# Designing a nanobody against S-adenosylmethionine decarboxylase

Target, the S-adenosylmethionine decarboxylase proenzyme from Pseudomonadota: MTIPAIKNADTGTLAGSGMHILVDHYGSLYLTDVMHIEEALTRAAREAGATILSGKFHKFGGHGGVTGVLLLAESHISIHTWPENDYAAIDIFMCGTTQPDKAVAYLEKHLRPARVEITRVNRGLPEPVVPTV

Starting nanobody: EVQLQASGGGFVQPGGSLRLSCAASGSTFDIHPIGWFRQAPGKEREFVSAISLSGVNNSYYADSVKGRFTISRDNSKNTVYLQMNSLRAEDTATYYCAPRKFGRYGGEYDYWGQGTQVTVSS

Backbone model:
């Protein structure tokens, strides 16, 4: 853990820190299904209590990989799939009163990976004191 | 239960235009993507276009209609539209709209309702 959320700050400035969850899915069933992926991410964001602002999803030619992002009032969820590697990289970054672990669980249920690796990082470090070198 | 009704079909000359409507009764479009499909006699039903959930509203098109058809949603009327331009004889079919149900095993379209006939003059 780099820096815990500012322990002594019980102000709105803690709302500037967010949980960034990096999720690796191996052996998922829907790596080329752009509409299923979009709906899964959309519903996952809602499960986490996030507010969706917009989103864009693209299916590539060739192996049919999908890249996509949902813009949230609380930051974003993104995905990029590599069907040729049986792999998807998922980014869940949410701040405020959201519950990003609900999105993690929802995507696991609906994208059905055989194996999952998860890394959690708190973001929103204090601003450095000026001047700095 | 979502109840969707397709309408707006008709007879049109090649190069013409039609706008199909898919109206919901008693449901919200917020909870389902809406898809358009078509079926010509003796052929499998084929995907035409879909619009994703309200709030995102991404549009998807079959290659055969891309650039000619435009899907849109009007939440104030609980209606999805398919604007069909530059119509061709091969667009002749019965057109259906359906909600895409979401599940652990992928999306599926169960309730097809009555379709609306589009005939591009032969």

The site is mostly helical. Target M35 and H36 offer packing surfaces beside acidic D33, E38 and E39, with Y106 and H110 on another helix and G55 on a strand. Numbering is sequential along each chain, not by an antibody scheme.

All structures and binding outcomes here are computed, and none has been measured. Each nanobody mutant is compared with its parent, the best design so far.

## I31→Q, N58→H, R104→D

Q: How would you characterise the impact of I31→Q, N58→H and R104→D on the bound state?

A: It is predicted to be greatly destabilised. In the parent, N58 hydrogen-bonds to target E38 and G55, while the I31 and R104 backbones bond to target R43 and Y30, respectively. The mutant cannot be placed reliably, so the cause is unclear.

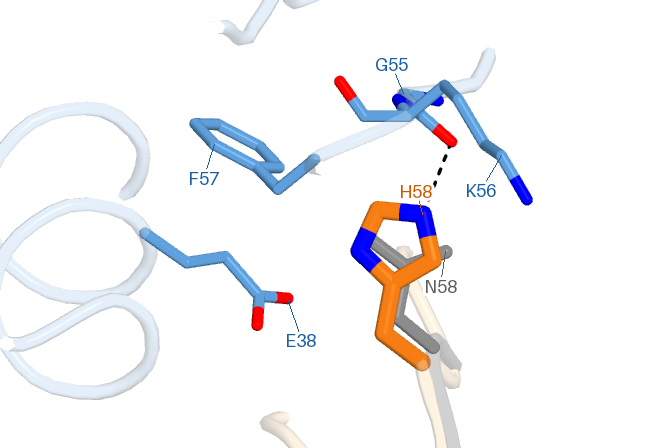
N58→H near target E38 and G55, with the old side chain gray, the new one orange and target residues blue. Here and below, any dashes link polar atoms that lie close in one sampled model; the text follows the consensus of the predictions, so the two can differ.

## G55→R, F102→M, Y105→W

Q: What do G55→R, F102→M and Y105→W do to binding?

A: They severely impair predicted binding. The parent's F102, in CDR3, nestles among target H36, E39, A40, R43, Y106 and H110. Flexible methionine may fill that pocket poorly, but without a trustworthy pose, the two bulkier replacements remain suspects too.

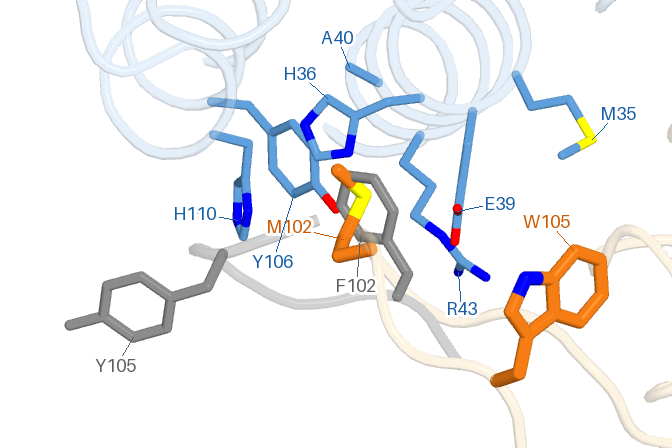
F102→M and Y105→W, with target H36, E39, Y106 and H110.

## G55→R, R100→T, F102→L

Q: In brief, what's the effect of G55→R, R100→T and F102→L?

A: Strongly negative, the prediction says. The parent's R100 forms salt bridges with target D33 and E39. Threonine lacks that charge and leucine lacks F102's ring, although no dependable pose emerges to show which matters.

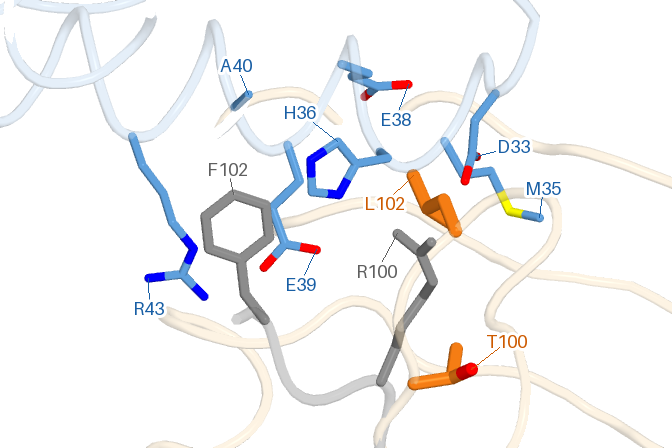
F102→L and R100→T laid onto the parent's pose, near target D33, H36 and E39.

## H32→F, P33→A, R104→P

Q: So if I introduce H32→F, P33→A and R104→P, does binding go down?

A: No, predicted binding goes up. In CDR1, F32 packs against target M35 and E39, where histidine had no stable contact, and A33 meets target M35 instead of E39. P104 keeps the backbone bond to target Y30 and removes a positive charge near target R112. Better nonpolar packing and less repulsion may both contribute. This mutant becomes the parent.

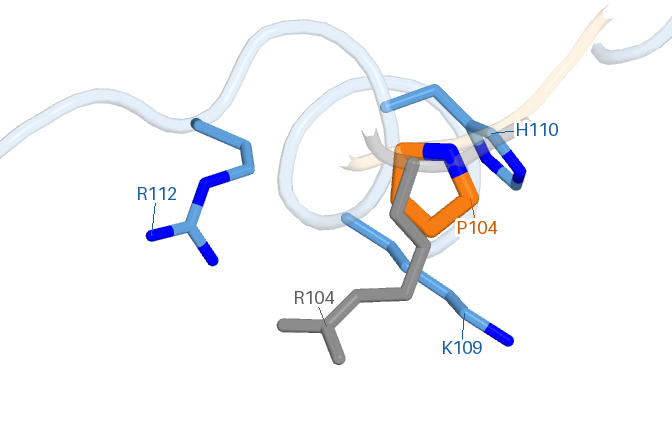
R104→P beside target K109, H110 and R112.

## R100→V, P104→H, Y105→Q

Q: Is binding gained or reduced with R100→V, P104→H and Y105→Q?

A: Sharply reduced, as modelled. These CDR3 positions lose their hold on target D33, Y30, K109, H110 and R112, and the nanobody shifts. The loop probably helps set the binder's orientation.

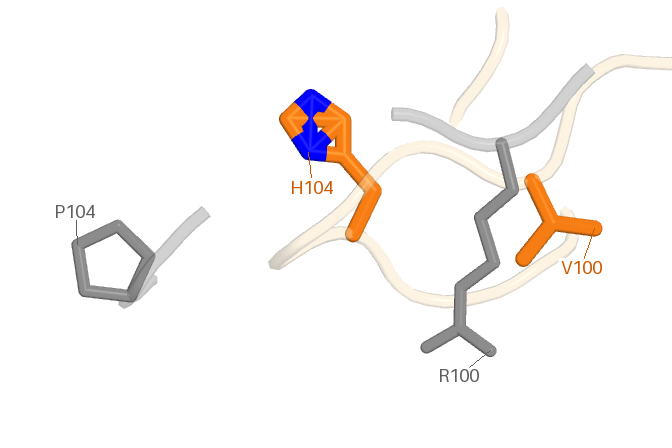
P104→H and R100→V, with the parent laid onto the new pose.

## V56→L

Q: How does V56→L affect the bound state?

A: It is predicted to be stabilised. This CDR2 side chain keeps its contacts with target E38, S54 and G55 and now reaches target T42. Leucine's extra length seems to span the gap between helix and strand better. L56 is carried forward.

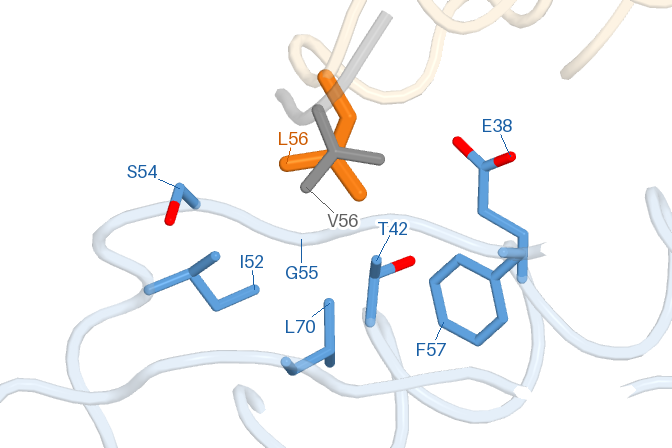
V56→L among target E38, T42, S54 and G55.

## R100→Q, Y105→F, Y109→W

Q: Can you explain what R100→Q, Y105→F and Y109→W do to binding?

A: They greatly impair modelled binding. Neutral Q100 offers target D33 a hydrogen bond in place of a salt bridge, F105 leaves target R112, and binder F102 loses part of its pocket. W109 gains packing against target M35, apparently too little to compensate.

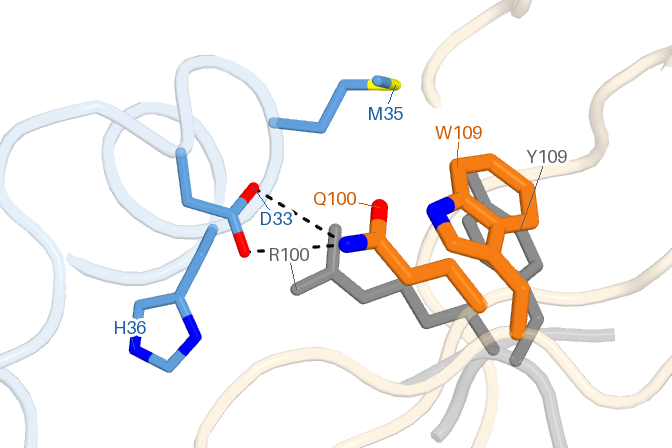
R100→Q and Y109→W near target D33, M35 and H36.

## F32→Y, S54→Y, L56→Y

Q: What's the overall effect of F32→Y, S54→Y and L56→Y?

A: Very negative for predicted binding. Y56 makes many contacts, but Y32 loses target M35 and E39, and Y54 gives up serine's bond to target E38. The bridge from R100 to target D33 also breaks. Three larger side chains may disturb the surrounding fit.

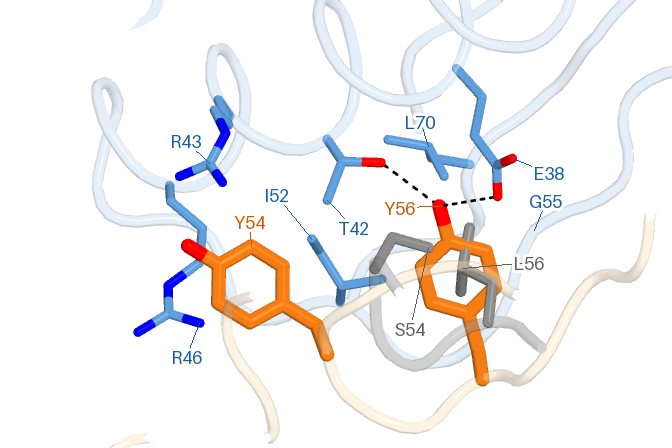
L56→Y and S54→Y near target E38, T42 and R46.

## I51→M, S52→D, Y105→F

Q: If I introduce I51→M, S52→D and Y105→F, does binding go down?

A: Yes, it is expected to drop. The parent's S52 hydrogen-bonds to target E38, whereas aspartate brings a like charge, and binder S54 loses its bond there too. Repulsion is plausible but not isolated: F105 also leaves target R112, while M51 remains peripheral.

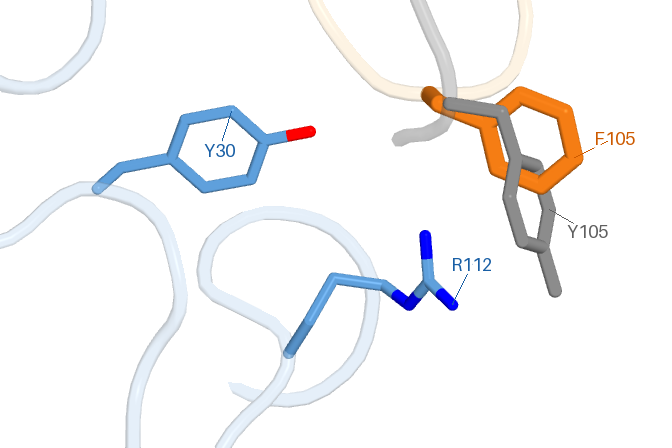
Y105→F with target Y30 and R112.

## F29→S, G107→S, Y109→W

Q: Is binding gained or reduced with F29→S, G107→S and Y109→W?

A: Gained, by prediction. S107 adds a hydrogen bond to target H36, and W109's larger ring rests on target M35, which tyrosine only grazed. Either could explain the gain; binder position 29 makes no lasting contact before or after. All three mutations pass into the parent.

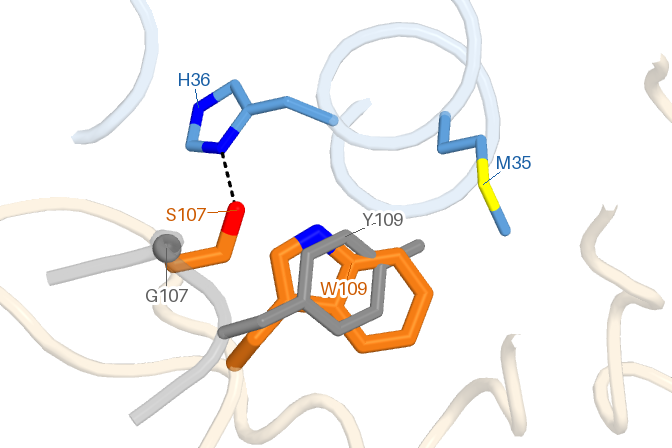
Y109→W and G107→S beside target M35 and H36.

## S54→R, N58→E, G103→T

Q: How would you describe the bound state after S54→R, N58→E and G103→T?

A: Destabilised, as computed. E58 forms a salt bridge with target K56, and T103 a backbone bond to target H110. However, both CDR2 positions surrender hydrogen bonds to target E38, and R54 approaches the target's positive R43. These costs seem to outweigh the gains.

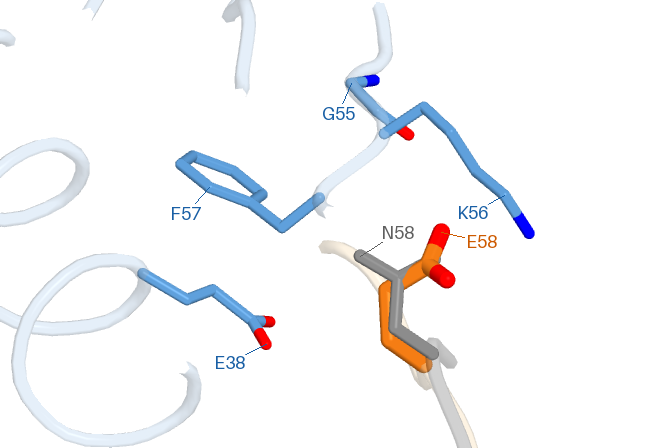
N58→E near target E38, G55 and K56.

## R100→L, F102→I, S107→D

Q: What do R100→L, F102→I and S107→D do to binding?

A: They badly impair predicted binding. L100 cannot pair with target D33, and D107 places another negative charge near that acid. I102 retains only target H36 and E39, suggesting an underfilled pocket.

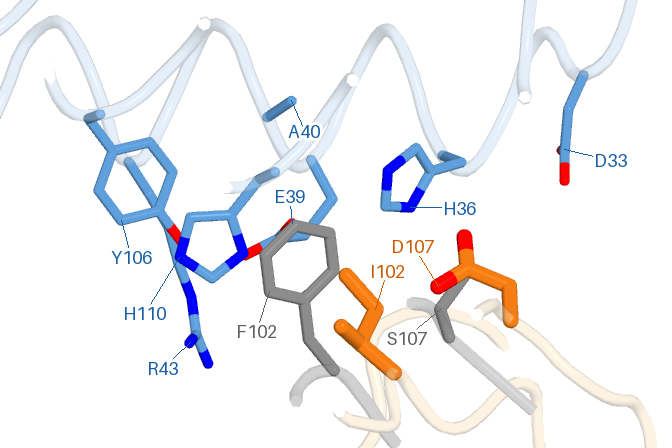
F102→I and S107→D with target D33, H36 and E39.

## F32→R

Q: What's the effect of F32→R?

A: Negative, as modelled. Arginine gains a salt bridge with target E39, but abandons target M35 and sits near the like charge of target R43. Nonpolar packing appears more valuable at this spot of mixed charge.

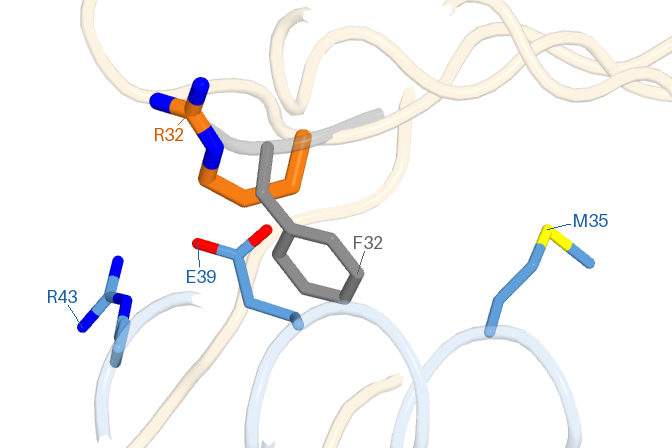
F32→R beside target M35, E39 and R43.

## A50→N, L56→I, Y105→S

Q: So with A50→N, L56→I and Y105→S, does binding go down?

A: Yes, predicted binding drops steeply. Where L56 touches target E38, S54, G55 and L70, isoleucine, branching nearer the backbone, keeps only G55. S105 loses the backbone bond to target Y30, and polar N50 lies against target M35, which binder W109 no longer covers. Any of these could contribute.

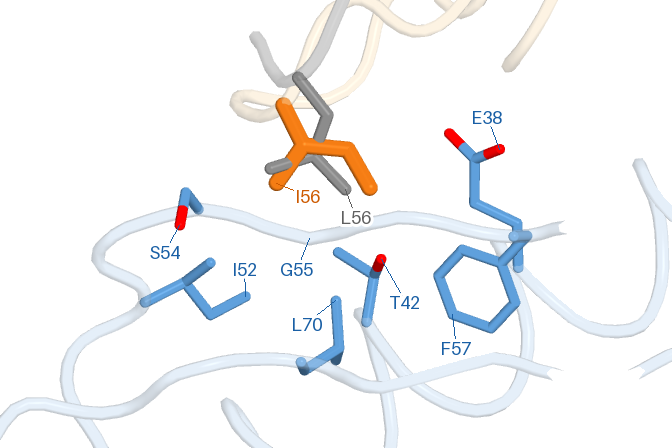
L56→I among target E38, S54, G55 and L70.

## F32→N, S52→N, F102→Y

Q: Is binding gained or reduced with F32→N, S52→N and F102→Y?

A: Greatly reduced, the prediction indicates. N52 preserves the bond to target E38, but N32 loses target M35, and Y102 only brushes target E39 and R43. The pocket may not accommodate an added hydroxyl, though the effects cannot be separated.

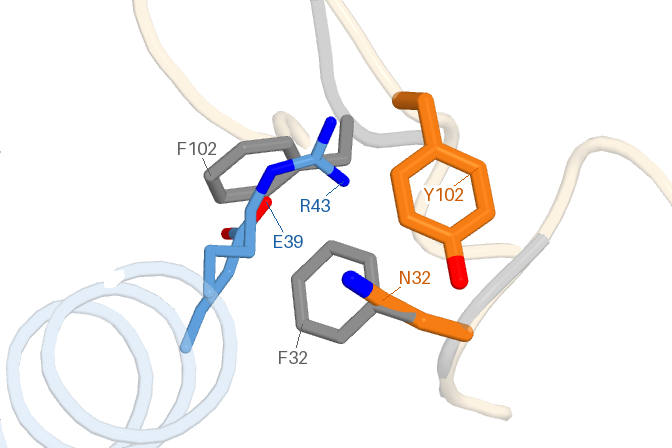
F102→Y and F32→N near target E39 and R43, with the parent laid onto the new pose.

## F102→P

Q: What impact does F102→P have on the bound state?

A: It is predicted to be destabilised. Proline keeps none of the ring's pocket contacts, and binder Y105, S107 and W109 lose target Y30, H36 and M35, respectively. Phenylalanine probably anchors much of CDR3.

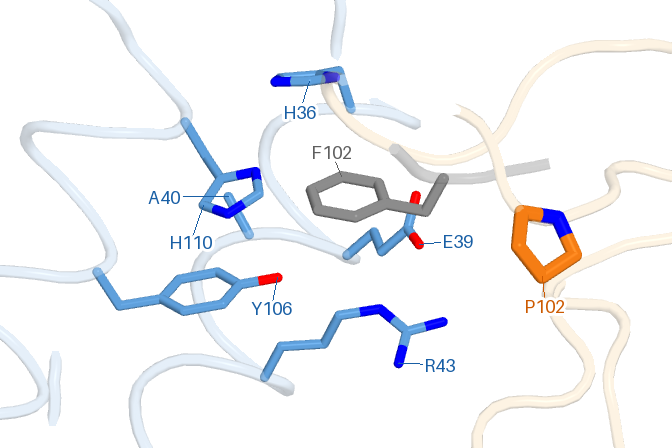
F102→P with target H36, A40, Y106 and H110.

## The resulting design

The best design carries F29→S, H32→F, P33→A, V56→L, R104→P, G107→S and Y109→W. It is predicted to bind far better than the start, with a confidently modelled interface.

Final sequence: EVQLQASGGGFVQPGGSLRLSCAASGSTSDIFAIGWFRQAPGKEREFVSAISLSGLNNSYYADSVKGRFTISRDNSKNTVYLQMNSLRAEDTATYYCAPRKFGPYGSEWDYWGQGTQVTVSS

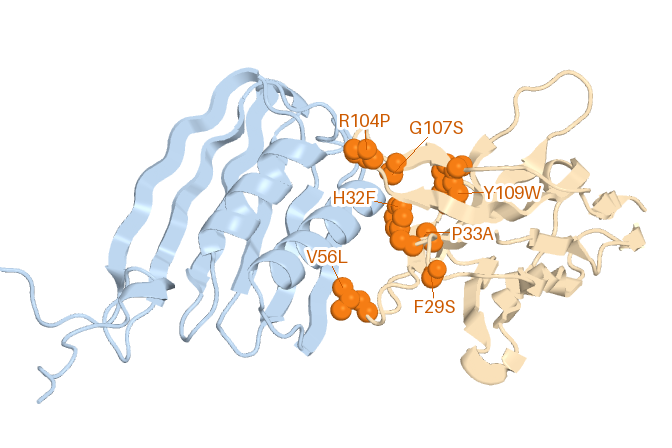
The final complex, with the target pale blue, the binder pale orange and mutated side chains as orange spheres.

## What this target wants

The predictions favor phenylalanine at binder position 102, filling the pocket between helices, and arginine at 100, pairing with target D33. Every mutant replacing either fares worse, although R100 is never changed alone.

Around target M35, they favor nonpolar cover from binder F32, A50, Y60 and W109. Target E38 suits neutral hydrogen-bond donors, supplied by binder S52, S54, N58 and Y60. Binder L56 provides reach between helix and strand, while S107's small hydroxyl serves target H36 and Y105's backbone meets target Y30.

They argue against acids near target D33 or E38, arginines near target R43, and several bulkier replacements at once across CDR1 and CDR2. A new salt bridge is not expected to pay here when it costs established packing or hydrogen bonds.